User: This site asks a binder to do several things at once. It has a strand whose backbone can pair with another strand, oily side chains beside it, and helices that mix greasy patches with polar and positively charged groups. The target is a histidine kinase-like protein from Actinomycetes, perhaps only one domain of it. How should a small binder divide that work?
Target sequence: MPVVRFGFSPAPVHVRTARLVASSVAQQAPLPGELLSEVRQATGEACSRAVVRHRRFGISDLVRMQLTIGAHFVAEVADFAPVTSTQLRDVSPDPADLTTQTADDDTLTEEVALTLLAGLVTDLQVIEAPDGIGSIVRMSWPL
Starting binder, 67 residues: SEEEIEELEKGLTEGEKERVRPIREVMEFIKEHYKDDPKALEKLDRLFEELLRLMRGGAISFEVEKN

Predicted starting complex, target first:
Amino acid sequence: MPVVRFGFSPAPVHVRTARLVASSVAQQAPLPGELLSEVRQATGEACSRAVVRHRRFGISDLVRMQLTIGAHFVAEVADFAPVTSTQLRDVSPDPADLTTQTADDDTLTEEVALTLLAGLVTDLQVIEAPDGIGSIVRMSWPL
Amino acid sequence: SEEEIEELEKGLTEGEKERVRPIREVMEFIKEHYKDDPKALEKLDRLFEELLRLMRGGAISFEVEKN
Repeated sequence: MPVVRFGFSPAPVHVRTARLVASSVAQQAPLPGELLSEVRQATGEACSRAVVRHRRFGISDLVRMQLTIGAHFVAEVADFAPVTSTQLRDVSPDPADLTTQTADDDTLTEEVALTLLAGLVTDLQVIEAPDGIGSIVRMSWPL
Repeated sequence: SEEEIEELEKGLTEGEKERVRPIREVMEFIKEHYKDDPKALEKLDRLFEELLRLMRGGAISFEVEKN
């Protein structure tokens, strides 16, 4: 069962390359063209989000990507940034907390990105590391 | 081209040759779908060239397949 793993430097220019690898692998699954369009757009958004998170927190480590062909086509994008935006969403909105944390444009950008992904991909999971460092965006398409 | 890929590979160290192997395996996997489509194969060769350049620059890294 094929698995493709790679990492790329967290720069916007490399998102195009990662997306091209992901969509090319997805064609071997194979996915119908309609779902291929979803893969291209969703992996681009997930990789862009991971790049923004690494840049926001000054993380030079590679963004990691894993593509799996099995009963589903699964794309996973891992970043190693602290899990702060999820903590803010888990607490009731406190105007003082929202002012302090959500005034950050990067936090809002990350929330919008996840919302867009949720609209693109029916089977989307955000898996956060239990120690609070790192998260995985897992996207799955049936074959 | 294939000639450009061969030139890039000639300049690789032994350590770089080991890192090329997983990239080549992925490219061969992808190209199987397009074995009868020369335009697609040409695009995939350009992707391979880019991956080799990025690997040498430290910007991309593919992992060895597990047994």

Reply: It lays two helices and one strand against the target. Nothing here is measured: the structures are computed, and each change in binding reflects how a structure prediction model scores that variant's interface. The starting design is the first incumbent.

User: The first step makes three substitutions: phenylalanine 29 to leucine, leucine 44 to glutamine and glutamate 65 to leucine. Phe29, on the second helix, packs on target Pro2, Gln28 and Ile69, and its backbone hydrogen-bonds to target Gln28. Leu44 grazes target Ser24, and Glu65 grazes target Val3. What happens?

Reply: The trio is predicted to be strongly damaging, and the incumbent stays. The model no longer settles on a believable placement, so there are no new contacts to read. Losing an aromatic ring at 29 may contribute, but the three changes can't be separated.

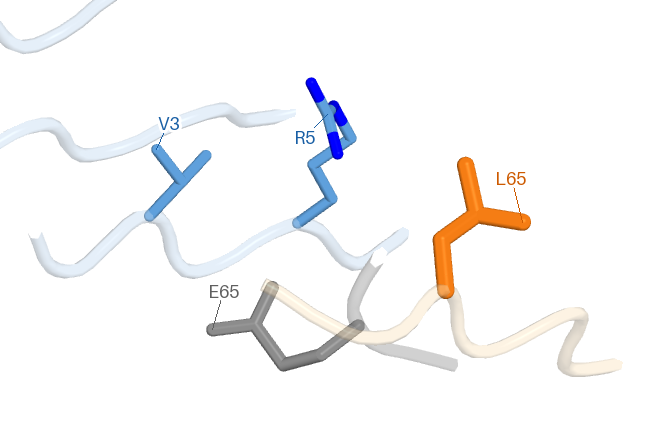
Glutamate 65 to leucine near target Val3 and Arg5, with the old side chain gray, the new one orange and the target's residues blue. Throughout, dashed lines are the polar contacts of just the one model drawn; some don't hold up in repeat predictions, and the text doesn't count them.

User: Next, one substitution on the third helix: leucine 54 to glutamate. Leu54 packs on target Thr17. Does a charge suit that spot?

Reply: It comes out far behind in the prediction, again without a dependable pose. The incumbent is unchanged. A likely reason is that a charged side chain is costly where a greasy one was packed.

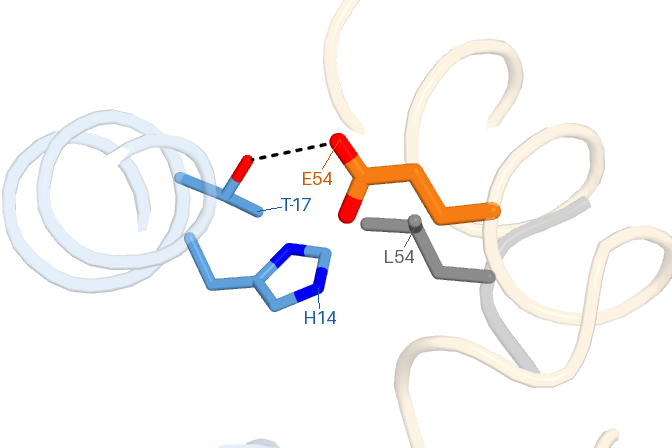
Leucine 54 to glutamate, near target His14 and Thr17.

User: The third step combines leucine 44 to isoleucine, leucine 47 to glutamine and serine 61 to glycine. Leu44 only brushes target Ser24, Leu47 packs on target Leu20 and Val21, and Ser61 pairs backbone to backbone with target Gly7.

Reply: The modelled interface deteriorates severely, so none of these is kept. No reliable contacts remain to compare. Glutamine 47 would put a polar group against two oily target residues, which may hurt, though the blame can't be assigned within the set.

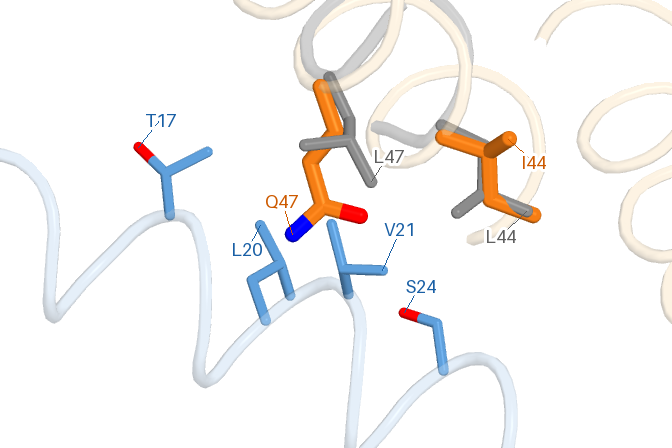
Leucine 47 to glutamine and leucine 44 to isoleucine, near target Thr17, Leu20, Val21 and Ser24.

User: Now alanine 59 to lysine, in the loop before the strand. Ala59 shares a backbone-to-backbone hydrogen bond with target Ser9 and packs on target His14. Is there room for something longer?

Reply: Against this incumbent, the substitution is predicted to be highly deleterious, and alanine stays. The model finds no trustworthy arrangement. Lysine's much greater size, or its charge, may be the difficulty.

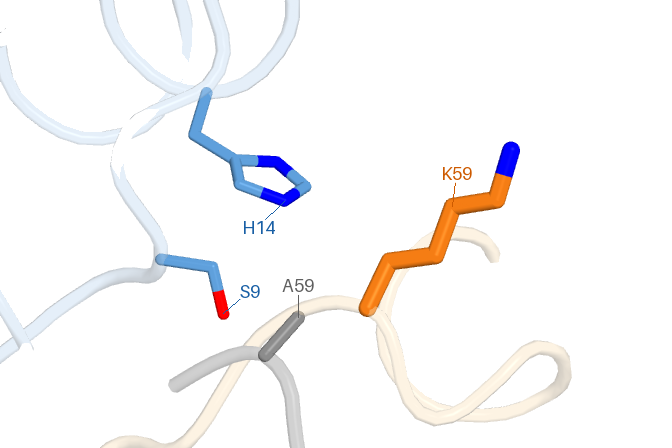
Alanine 59 to lysine, near target Ser9 and His14.

User: The fifth step takes lysine 31 to glutamine, tyrosine 34 to tryptophan and leucine 54 to lysine. Lys31 has no steady target contact. Tyr34 packs on target Gln27 and hydrogen-bonds to it, while Leu54 packs on target Thr17.

Reply: Together they are expected to hurt badly, and the incumbent holds. The pose is again unreliable. Lysine 54, like glutamate there, swaps a greasy side chain for a charged one, which is a plausible but unisolated cause.

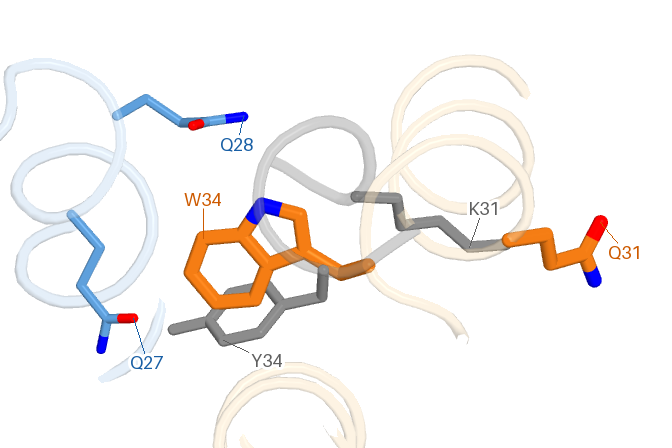
Tyrosine 34 to tryptophan and lysine 31 to glutamine, near target Gln27 and Gln28.

User: A subtler substitution follows: isoleucine 60 to valine, on the binder's strand. Ile60 packs on target Phe6. Valine is just as greasy but smaller.

Reply: Even so, the prediction puts it far behind, and isoleucine remains. With no confident placement, the contacts can't explain why. Valine's smaller size may leave target Phe6 less well covered.

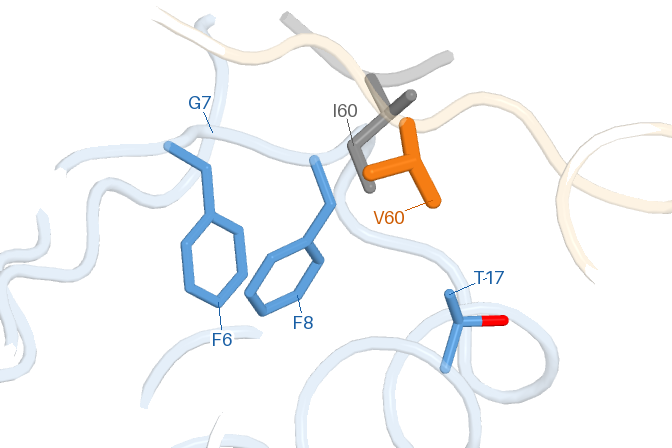
Isoleucine 60 to valine, near target Phe6, Gly7, Phe8 and Thr17.

User: What about glutamate 50 to isoleucine, on the third helix? Glu50 forms a salt bridge with target Arg16 and a hydrogen bond to target Thr17.

Reply: This one is predicted to be neutral, so the incumbent keeps glutamate. Ile50 gives up both polar contacts and merely skims target Thr17. The inference is that the salt bridge, though sensible chemistry, adds little to the prediction here.

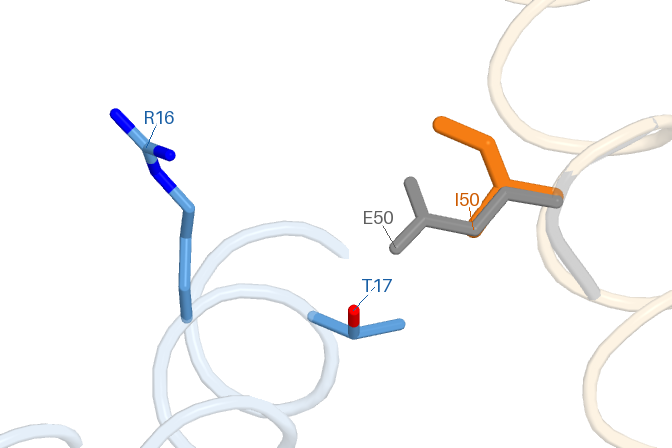
Glutamate 50 to isoleucine, near target Arg16 and Thr17.

User: Step eight returns to position 29 with a single substitution, phenylalanine 29 to isoleucine. The ring there covers target Pro2, Gln28 and Ile69.

Reply: The modelled interface falls apart, a large loss, and phenylalanine stays. This time the change stands alone, so position 29 itself matters. Isoleucine is greasy but lacks the broad, flat ring, which is probably what is missed.

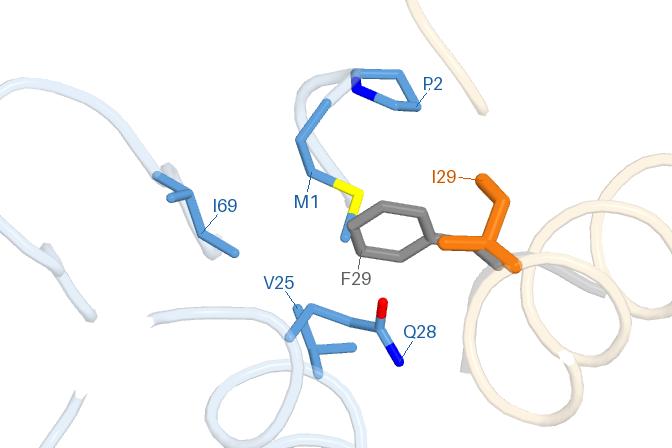
Phenylalanine 29 to isoleucine, near target Met1, Pro2, Val25, Gln28 and Ile69.

User: Next is lysine 66 to leucine, near the binder's tail. Lys66 has no steady contact with the target.

Reply: It comes out ahead in the prediction and becomes the new incumbent. Leu66 packs on target Pro2. Nearby, Val64 now packs on target Val4 and Glu65 pairs backbone to backbone with target Val3, while Glu63 stops packing on target Arg5. A greasy side chain probably suits this oily edge better than a charged one.

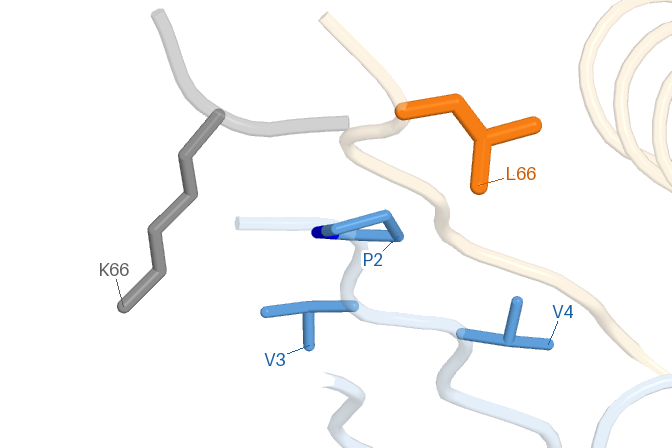
Lysine 66 to leucine, near target Pro2, Val3 and Val4.

User: From that incumbent, step ten makes phenylalanine 29 to tryptophan, serine 61 to threonine and glutamate 65 to asparagine. Phe29 still covers target Pro2, Gln28 and Ile69. Ser61 and Glu65 pair through their backbones with target Gly7 and Val3.

Reply: The set is predicted to be advantageous, and all three are carried forward. Trp29 keeps its packing and adds target Val25, though its backbone bond to target Gln28 goes. Both strand pairings persist, and His33 gains a hydrogen bond to target Gln28. Leu66 no longer packs on target Pro2. Tryptophan's larger aromatic surface may help, but the gain belongs to the group.

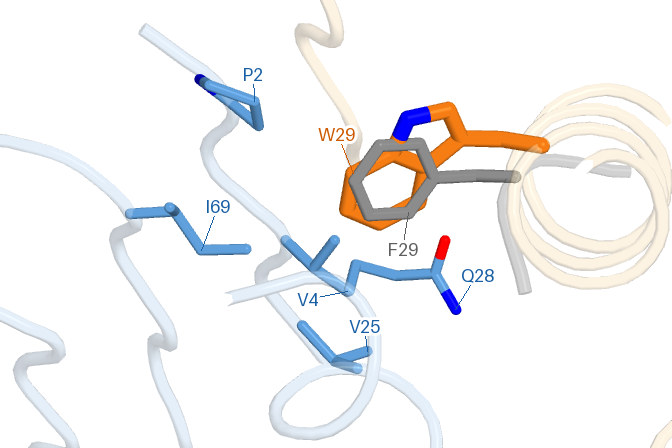
Phenylalanine 29 to tryptophan, near target Pro2, Val4, Val25, Gln28 and Ile69.

User: Step eleven brings isoleucine 30 to leucine, tyrosine 34 to arginine and phenylalanine 62 to methionine. Ile30 packs on target Ser24 and Gln28, Tyr34 hydrogen-bonds to target Gln27, and Phe62 packs on target Val4, Phe6 and Val21.

Reply: The modelled interface improves, and these three join the incumbent. Each new residue keeps its predecessor's listed contacts. Around them, Trp29 regains its backbone bond to target Gln28, and Leu51 shifts from target Val21 to Phe6. Methionine is still greasy and arginine can still hydrogen-bond, which fits, but no single change can claim the gain.

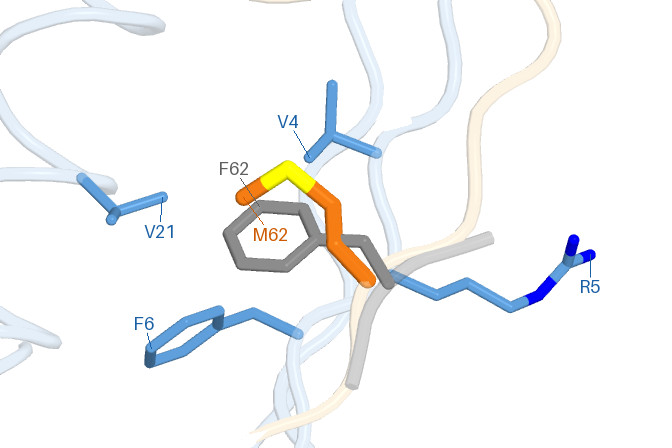
Phenylalanine 62 to methionine, near target Val4, Arg5, Phe6 and Val21.

User: The next combination is arginine 34 to phenylalanine, leucine 54 to glutamate and isoleucine 60 to valine. Arg34 hydrogen-bonds to target Gln27, Leu54 packs on target His14 and Thr17, and Ile60 packs on target Phe6 and Phe8.

Reply: It falls behind in the prediction, so all three are dropped. The pose survives: Phe34 packs on target Gln27, Glu54 adds hydrogen bonds to target His14 and Thr17, and Val60 still touches both phenylalanines. Two other hydrogen bonds vanish, from Trp29's backbone to target Gln28 and from Glu50 to target Thr17. Those losses may matter, but the contacts don't clearly explain the result.

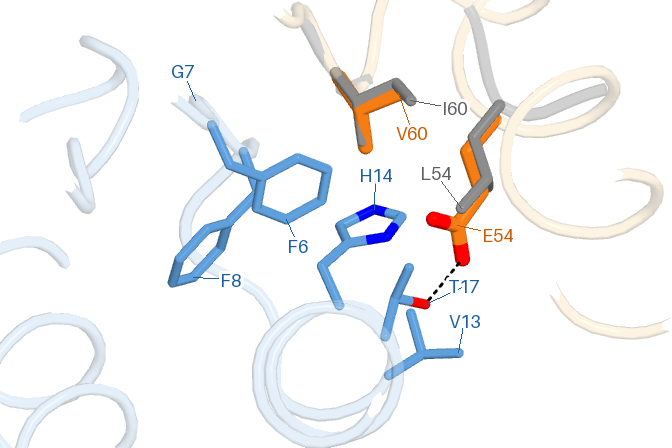
Isoleucine 60 to valine and leucine 54 to glutamate, near target Phe6, Gly7, Phe8, Val13, His14 and Thr17.

User: Then tryptophan 29 to phenylalanine, arginine 34 to phenylalanine and lysine 43 to leucine. Trp29 covers target Pro2, Val25, Gln28 and Ile69, Arg34 bonds to target Gln27, and Lys43 has no steady contact.

Reply: The trio is predicted to be deleterious, and the incumbent stands. Phe29 loses target Val25 and the backbone bond to target Gln28. Phe34 only packs on target Gln27, and Leu43 still touches nothing steadily. The smaller ring at 29 is a reasonable suspect, not a proven one.

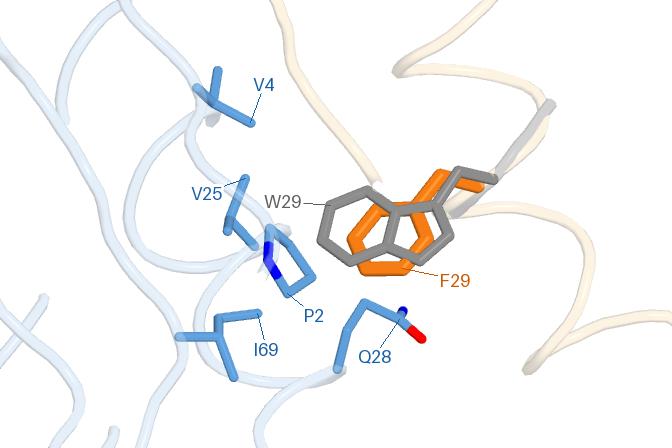
Tryptophan 29 to phenylalanine, near target Pro2, Val4, Val25, Gln28 and Ile69.

User: Position 44 now changes by itself, leucine 44 to glutamine. Leu44 barely meets target Ser24.

Reply: It is expected to hurt, and leucine is retained. Gln44 grazes Ser24 just as lightly. Leu30's backbone gains a bond to target Gln28, while Trp29's backbone loses its own and Glu50 loses target Thr17. The direct contacts at 44 don't account for the drop.

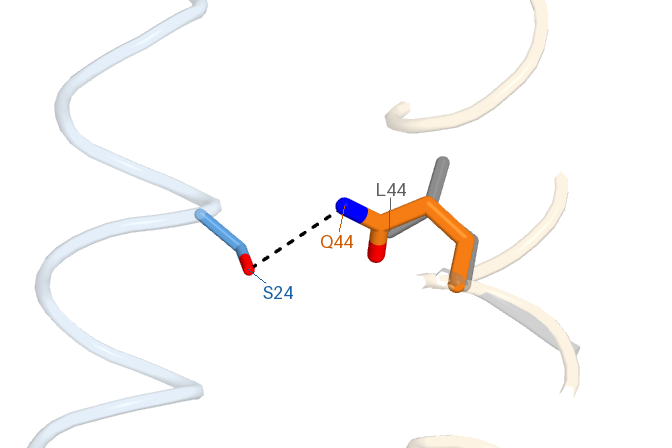
Leucine 44 to glutamine, near target Ser24.

User: Step fifteen alters charge: leucine 30 to glutamate, glutamate 50 to glutamine and glutamate 63 to arginine. Leu30 packs on target Ser24 and Gln28, Glu50 binds target Arg16 and Thr17, and Glu63 pairs by backbone with target Arg5.

Reply: The prediction drops sharply, the pose is lost, and nothing is adopted. Arginine 63 would sit beside target Arg5, so repulsion between like charges is one possible cause among three changes.

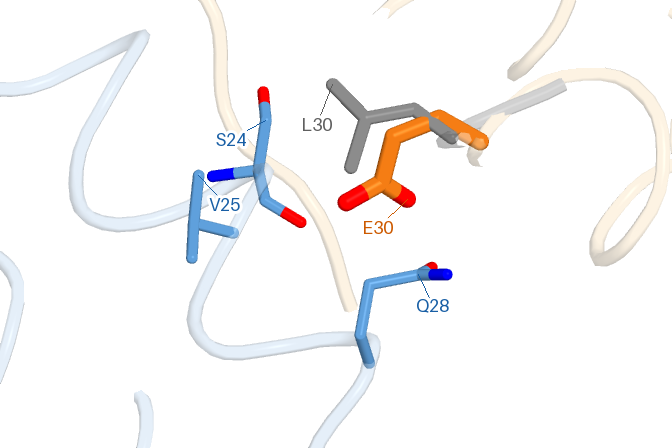
Leucine 30 to glutamate, near target Ser24, Val25 and Gln28.

User: And alanine 59 to lysine again, now in the current incumbent? Ala59 still pairs with target Ser9 and packs on target His14.

Reply: Here it is predicted to be tolerated, with essentially no change, so alanine stays. Lys59 keeps the backbone pairing and packs on both Ser9 and His14, though Glu50 loses its bond to target Thr17. The same substitution was heavily penalized in the starting design, so its effect depends on the surrounding sequence, perhaps because the improved interface holds its pose better.

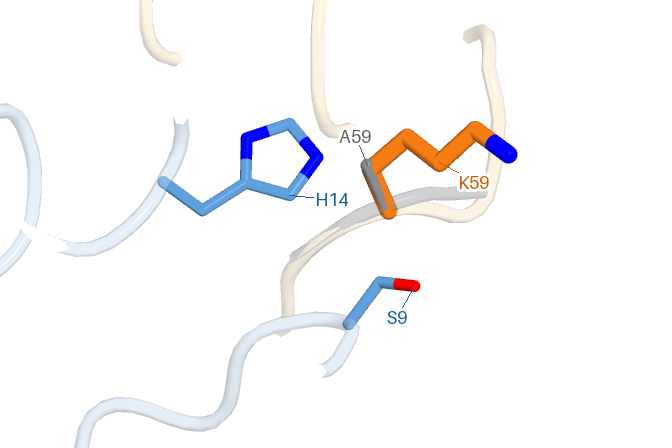
Alanine 59 to lysine in the later incumbent, near target Ser9 and His14.

User: Which design is best overall, then?

Reply: The incumbent from step eleven, which is predicted to be far better than the start. It carries tryptophan 29, leucine 30, arginine 34, threonine 61, methionine 62, asparagine 65 and leucine 66.
Best design: SEEEIEELEKGLTEGEKERVRPIREVMEWLKEHRKDDPKALEKLDRLFEELLRLMRGGAITMEVNLN

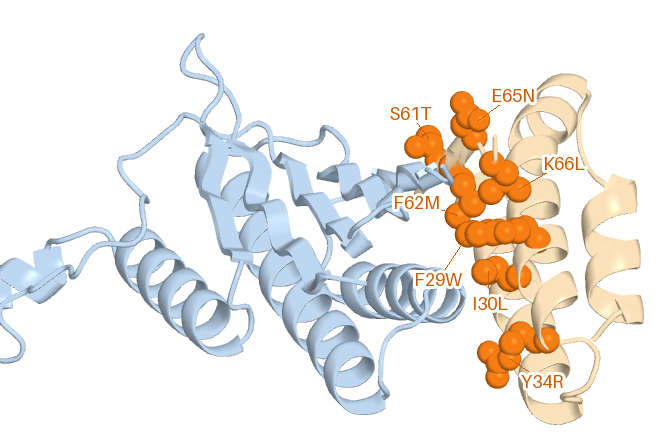
The whole complex, with the target pale blue, the binder pale orange and the side chains that differ from the start shown as orange spheres.

User: So what does this target want from a binder?

Reply: The predictions favor a large aromatic at 29, over target Pro2, Gln28 and Ile69. Isoleucine fails there alone, and tryptophan appears in the best design, though its edge over phenylalanine is seen only in mixed sets. They also favor greasy side chains at 54 and 60: glutamate 54 and valine 60 each fail alone in the starting design. Leucine at 44 is worth keeping despite its faint contact. Leucine at 47, and leucine or isoleucine at 30, look sensible against their neighbors, but their replacements were tested only in groups.

On the strand, residues 59, 61, 63 and 65 pair by backbone with target Ser9, Gly7, Arg5 and Val3, so preserving that pairing is a sound aim. Between them, position 62 accepts a greasy phenylalanine or methionine facing target Val4, Phe6 and Val21. Leucine 66 helps on its own, while arginine 34 belongs to a favorable set and offers target Gln27 a hydrogen bond.

Avoid charge at 54, and be wary of it at 30 and of positive charge at 63. Don't assume every salt bridge is essential: isoleucine can replace glutamate 50 at no predicted cost. And retest in context, as lysine 59 shows.